# Interface chemistry of a minibinder against a bacterial GNAT acetyltransferase domain

A site made of strands, helices and loops poses a mixed chemical problem: a binder must cover nonpolar surface while replacing the hydrogen bonds that polar groups lose when water is displaced. Here the site belonged to a bacterial acetyltransferase (GNAT) domain-containing protein, and its partner was an 80-residue minibinder. All structures and binding effects were predicted computationally, without experimental measurement.

Target sequence: MPKYEEEKGYYFAICLKENNTPIGYVAVSGKDSRDFGYGLMQEYWGQGLVTEASEAVLDFLKSTDIKFITATHDIHNVGSGKVMEKIGLEYKYTYQELWQPKNIVVTFRMYQLNFDNKQDSIYMEYWNKYSEHFIETSLD

Starting binder: MRIRLIAFGAGAEEFREFPARHRARSRDGFPLTEEEEREFLRGAAELLERYLREDDLEAVGLDRAEVEQILRNIRRRLRR

Predicted starting complex, target first:
Amino acid sequence: MPKYEEEKGYYFAICLKENNTPIGYVAVSGKDSRDFGYGLMQEYWGQGLVTEASEAVLDFLKSTDIKFITATHDIHNVGSGKVMEKIGLEYKYTYQELWQPKNIVVTFRMYQLNFDNKQDSIYMEYWNKYSEHFIETSLD
Amino acid sequence: MRIRLIAFGAGAEEFREFPARHRARSRDGFPLTEEEEREFLRGAAELLERYLREDDLEAVGLDRAEVEQILRNIRRRLRR
């Protein structure tokens, strides 16, 4: 059994109300990053369902002791970035990972939402871990 | 609201790491590859089956009939 009694994460299945069909998920990691992730089956894209689900989860998180969340997306996954912005996360920085064994460079944007409106801290672990990092002045 | 959110408890042992899935190189929003879809469905089924076995349906906020309907839908999709 894994040891992680001090780490709490949240996992939500997204189901259609009409027929209780699971179509995707929203997850909040128990790790220090509080990574916020989501996925949706392709036939349900383009209907605002991830945005609707994510907003409900963020509302739930306000009732917990979580101070912030982060989210990352591959720079080519523009739709994920748009959802992050729409639900209130703010872009903080970009970093690059080198994926083995094919030696592929993957570029991620990191976003963060602090639930205390006066908090300006930034989760820096990806910046510190990956030497190739920078701040984009335009996210076009 | 067109969707229902089903929480699977608040514990690290009930959550798997999912950050790699939204890191997939994709231009089209939030793709689940076929294998990621199956992994999601298997994980959801395992948790719901455990809740049924342990008679712990308050963890998901659903009655038994609702959980069984969800499991039937999951199993149908896994068979395709």
């Amino acid at each position: 059994m894994p040891k992680y009694e001090e780490e709490k994460g949240y996992y939500f299945a997204i189901c259609l109300k009409e027929n209780n069909t699971p179509i995707g998920y929203v997850a909040v990691s128990g790790k220090d990053s509080r990574d916020f992730g989501y996925g949706l089956m392709q036939e349900y894209w383009g209907q605002g369902l991830v945005t609707e689900a994510s907003e409900a989860v963020l509302d739930f998180l306000k009732s917990t002791d979580i101070k912030f969340i982060t989210a990352t997306h591959d720079i080519h996954n523009v739709g994920s970035g748009k959802v992050m912005e729409k639900i209130g996360l703010e872009y903080k920085y970009t970093y690059q990972e080198l994926w083995q064994p094919k030696n592929i460079v993957v570029t991620f944007r990191m976003y963060q939402l602090n639930f205390d409106n006066k908090q300006d801290s930034i989760y820096m672990e990806y910046w510190n871990k990956y030497s190739e990092h920078f701040i984009e002045t335009s996210l076009d | 609201m067109r969707i229902r959110l089903i929480a699977f408890g608040a514990g690290a042992e009930e959550f798997r790491e999912f950050p790699a899935r939204h890191r997939a190189r994709s231009r089209d929003g939030f793709p689940l590859t076929e294998e990621e879809e199956r992994e999601f469905l298997r994980g959801a089924a395992e948790l719901l089956e455990r809740y049924l076995r342990e008679d712990d349906l308050e963890a998901v906020g659903l009655d038994r009939a609702e959980v069984e309907q969800i499991l039937r839908n999951i199993r149908r999709r896994l068979r395709r």

Each candidate was made by mutating the parent sequence, the best binder design at that point.

## Candidate 1

Ala24→Glu gave a predicted better binder than the parent sequence. The loop alanine had no persistent target contact, and glutamate only grazed target Asp74, so the contacts did not explain the gain. The mutation was carried forward.

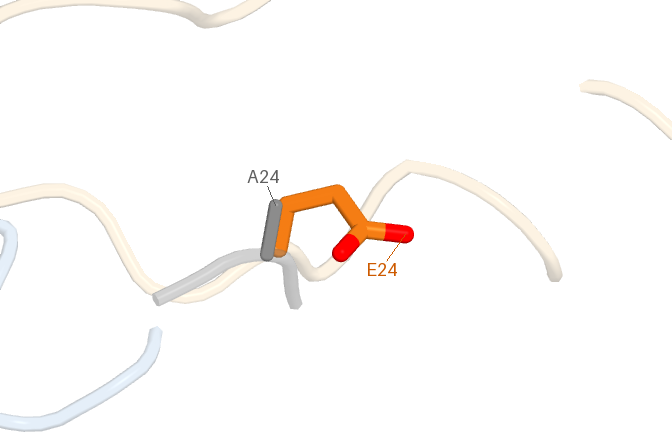
Ala24→Glu, with the old side chain gray and the new one orange; target residues, otherwise blue, were too distant to draw. Only one of the repeated predictions is pictured each time, with dashes for its possible hydrogen bonds; a bond that most other predictions lack is treated as absent in the text.

## Candidate 2

With Arg4→Val and Arg23→Tyr, engagement with the target was predicted to be greatly impaired. In the binder's strand, Arg4 had paired with the backbone of target Cys15 and hydrogen-bonded to target Asn20, while loop residue Arg23 had only brushed target Asp35 and Trp99. The variant could not be placed reliably, leaving the cause unresolved, and was discarded.

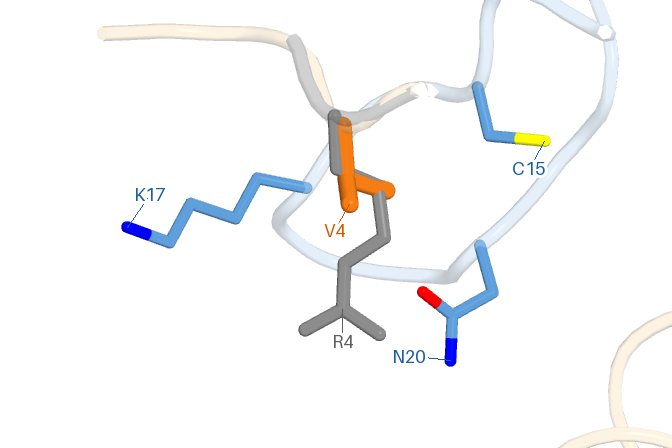
Arg4→Val with target Cys15, Lys17 and Asn20.

## Candidate 3

In the Arg2→Lys, Phe8→Lys and Phe40→Leu variant, the modelled hold on the target was far weaker. Binder Arg2 and Phe8 had made backbone hydrogen bonds to target Lys17 and Tyr11, respectively. Phe40, in the binder's second helix, had covered target Ala13, Pro22, Gly24, Tyr25 and Met41. Losing two aromatic rings may have removed useful packing, but no dependable complex emerged to show it. The parent sequence stood.

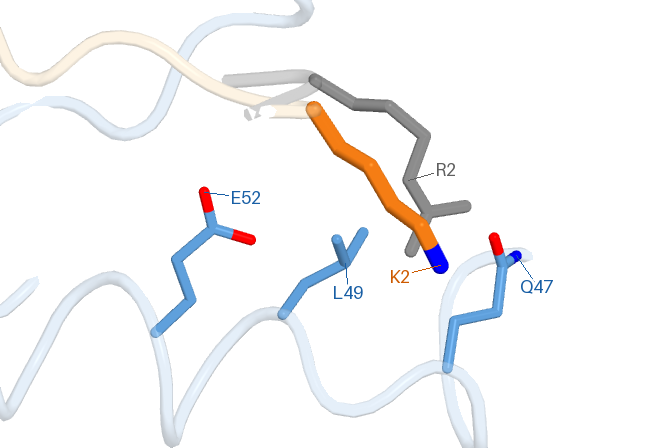
Arg2→Lys with target Gln47, Leu49 and Glu52.

## Candidate 4

His22→Arg yielded a binder expected to outperform the parent sequence. The loop histidine had rested against target Tyr25, whereas arginine, a longer and more flexible donor, hydrogen-bonded to it. That bond may have helped, as may a new backbone pairing between binder Leu32 and target Leu40, although some packing was lost elsewhere. The mutation was kept.

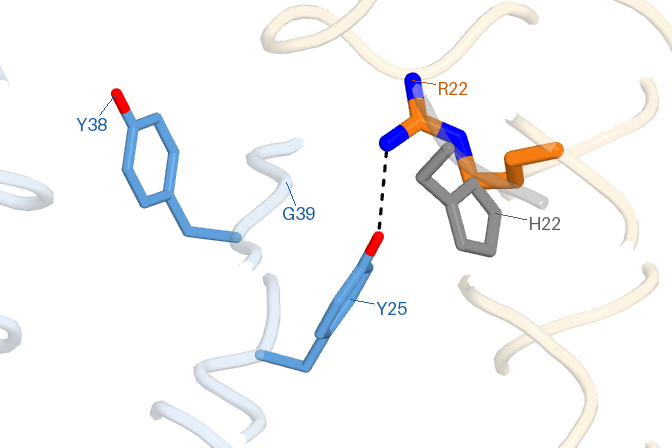
His22→Arg with target Tyr25, Tyr38 and Gly39.

## Candidate 5

When the binder took on Arg16→Leu and Gln69→Glu, its predicted engagement was enhanced. In its first helix, Leu16 kept the contact with target Tyr11 using a nonpolar side chain, and binder Glu13 and Glu17 also engaged that tyrosine. In its third helix, Glu69 lost glutamine's hydrogen bonds to target Asn19 and Asn20. Better enclosure of the tyrosine was a plausible cause, though neither mutation was isolated. Both were kept.

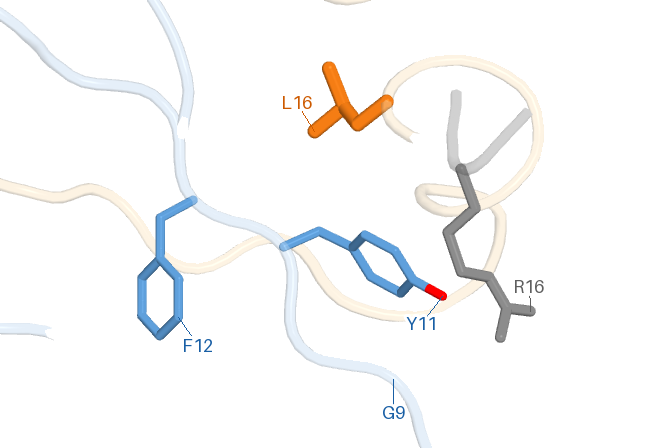
Arg16→Leu with target Gly9, Tyr11 and Phe12.

## Candidate 6

In the Pro19→Met, Glu69→Gln and Ile70→Val variant, the computed hold was weaker. Binder Met19 reached from its loop to target Tyr25, Gln69 regained a hydrogen bond to target Asn20, and Val70 still touched target Asn20 and Pro22. These contacts did not explain the decline, which might have reflected a looser loop or valine's smaller volume. None of the mutations was retained.

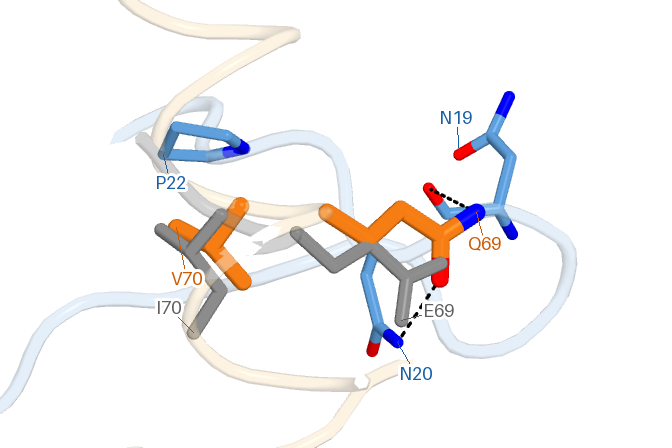
Ile70→Val and Glu69→Gln with target Asn19, Asn20 and Pro22.

## Candidate 7

Arg4→Leu with Arg25→Lys made a predicted poorer binder than the parent sequence. Binder Leu4 preserved backbone pairing with target Cys15 and lay against target Lys17, but its hydrocarbon side chain could not hydrogen-bond to target Asn20. Binder loop position 25 lost its marginal contact with target Trp99. The missing hydrogen bond may have contributed, and the pair was dropped.

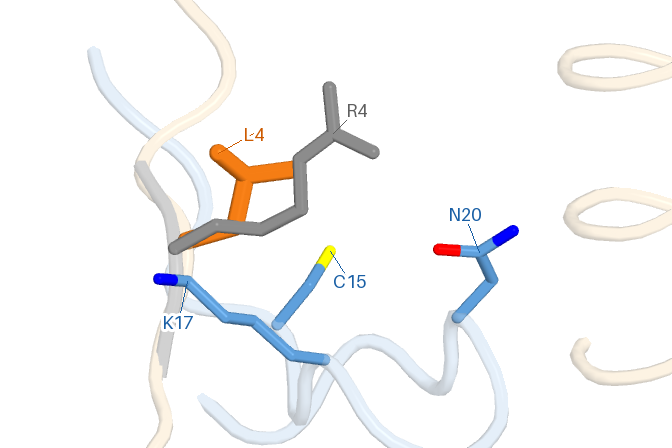
Arg4→Leu with target Cys15, Lys17 and Asn20.

## Candidate 8

With Ile3→Pro, Glu13→Val and Glu69→Asn, engagement was expected to be severely impaired. Binder Ile3 had nestled among target Ile14, Cys15, Glu52 and Ala53. Glu13 had touched target Tyr11, and Glu69 had skimmed target Asn19 and Asn20. Proline restricts the backbone and could have distorted the binder's strand, but no reliable arrangement was obtained. The parent sequence was unchanged.

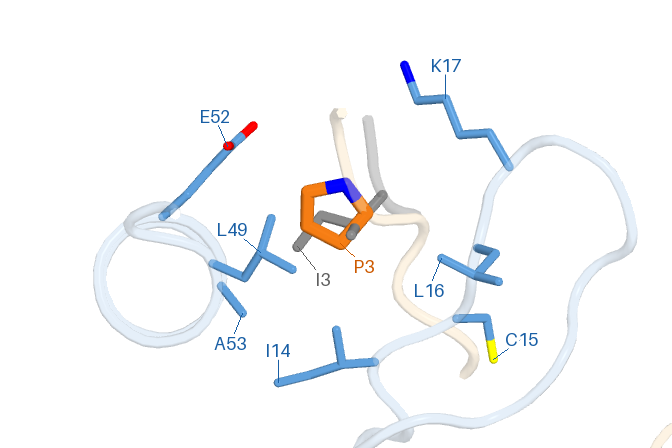
Ile3→Pro with target residues including Ile14, Cys15, Glu52 and Ala53.

## Candidate 9

The Ala20→Asp, Arg25→Trp and Ile70→Leu variant had a much weaker predicted hold. Binder loop positions 20 and 25 had made little or no contact, whereas Ile70 had leaned on target Asn20 and Pro22. Without a trustworthy complex, the effects of added charge, bulk and altered branching could not be separated. The candidate was set aside.

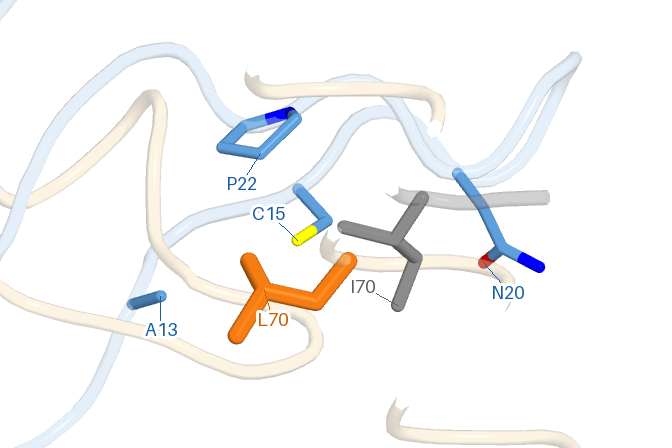
Ile70→Leu, overlaid on the parent's pose, with target Ala13, Cys15, Asn20 and Pro22.

## Candidate 10

Asp28→Asn, Phe30→Tyr and Glu37→Leu together gave a predicted better binder. In the binder's loop, Asn28 exchanged a hydrogen bond to target Asn77 for bonds to the backbone of target Phe36 and Tyr38, and contacted target Met84. Binder Tyr30 left target Tyr38, Leu40 and Val50 to hydrogen-bond with target Asp74. In the second helix, Leu37 stayed against target Met41 but lost a bond to target Gln42.

The new amide and hydroxyl could donate hydrogen bonds where the old side chains could not, which may have favored the rearrangement. No mutation could be credited alone, and all three were carried forward.

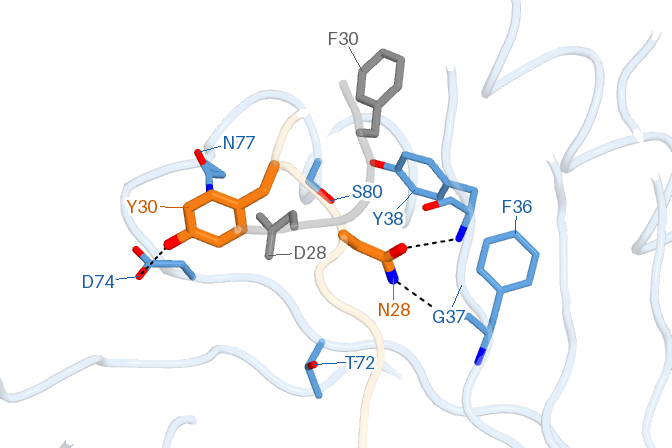
Asp28→Asn and Phe30→Tyr with target residues including Phe36, Tyr38, Asp74 and Asn77.

## Candidate 11

When the binder took on Ile3→Arg and Ala7→Arg, its computed engagement was greatly impaired. Within its strand, Arg3 formed a salt bridge with target Glu52 but lost contact with target Cys15 and Ala53. Binder Arg7 extended beyond target Phe12 to Tyr10 and Phe60, nearing the like charge of target Lys8. The binder shifted, suggesting that long, charged side chains fitted this largely nonpolar surface poorly. Neither was kept.

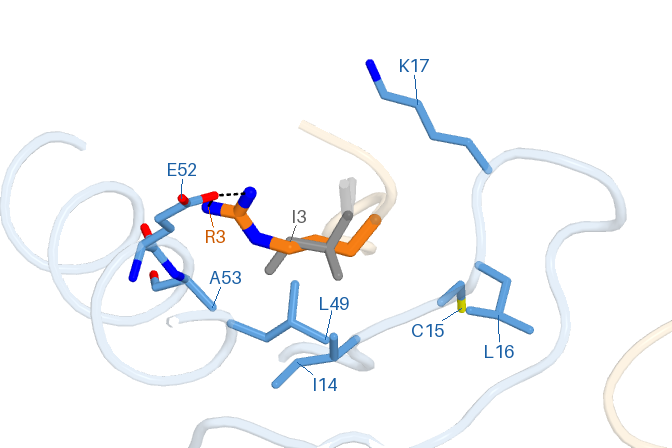
Ile3→Arg with target residues including Ile14, Leu49, Glu52 and Ala53.

## Candidate 12

With Ile3→Arg alone, the modelled hold was far weaker. Arginine hydrogen-bonded to target Gln47 and still touched target Leu49, but gave up target Ile14, Cys15, Glu52 and Ala53 as the binder moved. A polar bond apparently could not replace isoleucine's compact hydrophobic packing. The mutation was rejected.

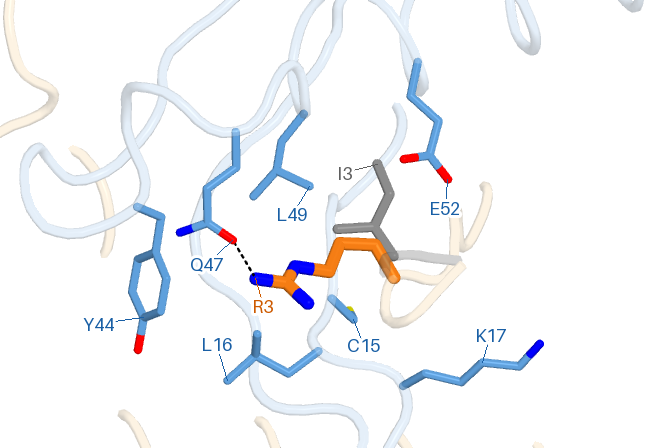
Ile3→Arg with target residues including Gln47, Leu49 and Glu52.

## Candidate 13

Pro19→Val produced a predicted far poorer binder than the parent sequence. The loop proline had no lasting target contact, and valine gained one with target Tyr25. However, the binder shifted, and its Glu17, Arg21 and Arg25 lost packing against target Tyr11, Tyr25 and Thr72, respectively. Proline's rigid ring probably helped position these neighbors. The parent sequence stood.

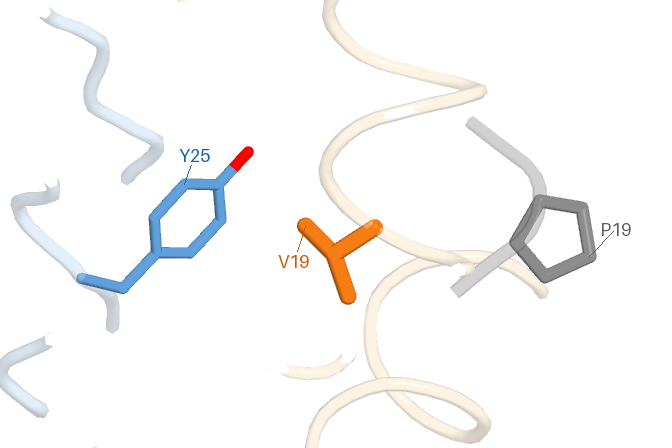
Pro19→Val with target Tyr25, the old binder overlaid on the new pose.

## Candidate 14

With Ile3→Arg and Arg25→Ala, engagement was predicted to be strongly impaired. Binder Arg3 merely brushed target Cys15 and Lys17. Binder Ala25 contacted target Trp99 and Phe108 but lacked arginine's salt bridge to target Glu97. Because Ile3→Arg was already damaging alone, the cost of losing that bridge remained unknown. Both mutations were discarded.

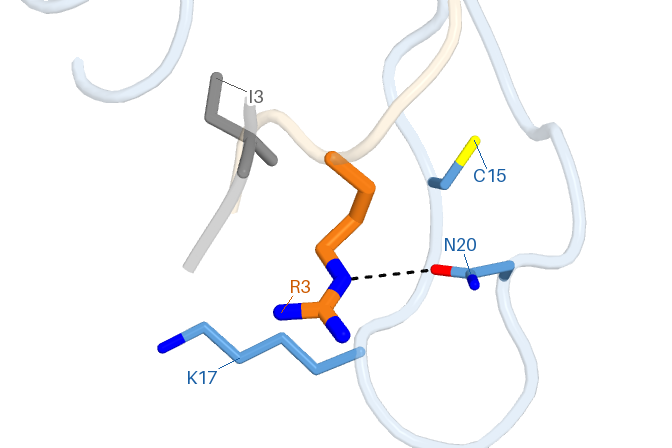
Ile3→Arg with target Cys15, Lys17 and Asn20, the old binder overlaid on the new pose.

## Candidate 15

In the Ile3→Arg and Leu37→Glu variant, the expected hold was much weaker. Binder Arg3 lay against target Leu16 and Leu49, having lost most of isoleucine's partners, while the restored Glu37 still met target Met41. Disrupted strand packing was again the likelier cause, and the variant was not retained.

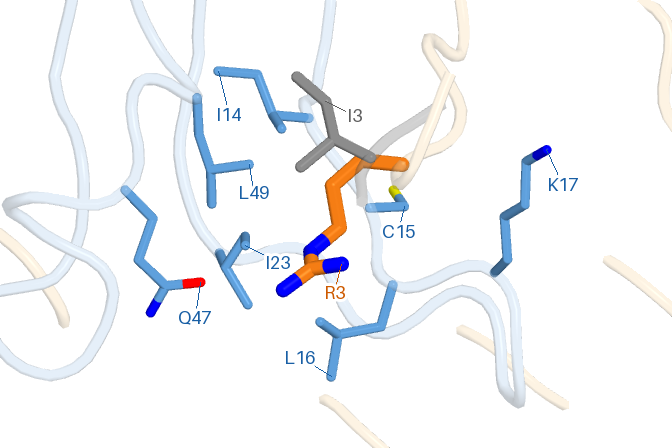
Ile3→Arg with target residues including Ile14, Leu16 and Leu49.

## Candidate 16

Ile3→Arg, Ala7→Arg and Pro19→Val gave a binder computed to be far poorer than the parent sequence. Binder Arg3 formed a salt bridge with target Glu52, Arg7 lay against target Tyr10, Phe12 and Phe60, and Val19 touched target Tyr25 and Ala27. The binder shifted, and the new contacts evidently did not offset two mutations that were each harmful alone. None was kept.

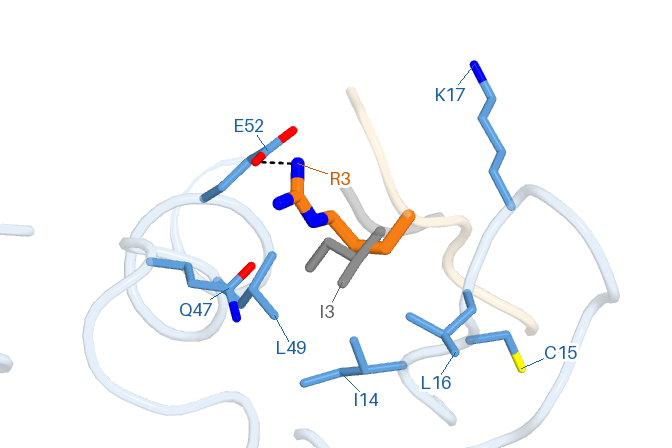
Ile3→Arg with target residues including Ile14, Leu49 and Glu52.

## Final design and target preferences

Candidate 10 was the best design, with a confidently modelled interface and far better predicted binding than the start. It carried Arg16→Leu, His22→Arg, Ala24→Glu, Asp28→Asn, Phe30→Tyr, Glu37→Leu and Gln69→Glu.

Final binder: MRIRLIAFGAGAEEFLEFPARRRERSRNGYPLTEEELREFLRGAAELLERYLREDDLEAVGLDRAEVEEILRNIRRRLRR

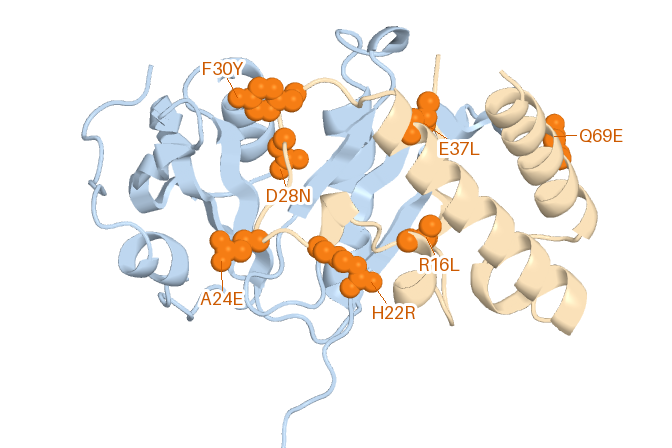
The final complex, with the target pale blue, the binder pale orange and mutated side chains as orange spheres.

The predictions favored a binder strand paired through the backbones of positions 2, 4, 6 and 8 with target Lys17, Cys15, Ala13 and Tyr11. A compact hydrophobic residue at binder position 3, against target Ile14, Leu49 and Ala53, was the clearest side-chain preference. Further nonpolar packing, never tested singly, came from binder Leu16 on target Tyr11, Leu37 on Met41, Phe40 on Ala13 and Tyr25, and Ile70 on Pro22.

In the binder's long loop, single mutations supported Pro19, Arg22 and Glu24, the last forming a salt bridge with target Lys129 in the final model. The hydrogen-bond donors Asn28 and Tyr30 were favored as part of a group, and Arg25 paired with target Glu97. The predictions argued against arginine at binder position 3 and valine at 19 and, less directly, against proline in the strand or nonpolar replacements for Arg4. New contacts were not favored when they displaced the surrounding packing.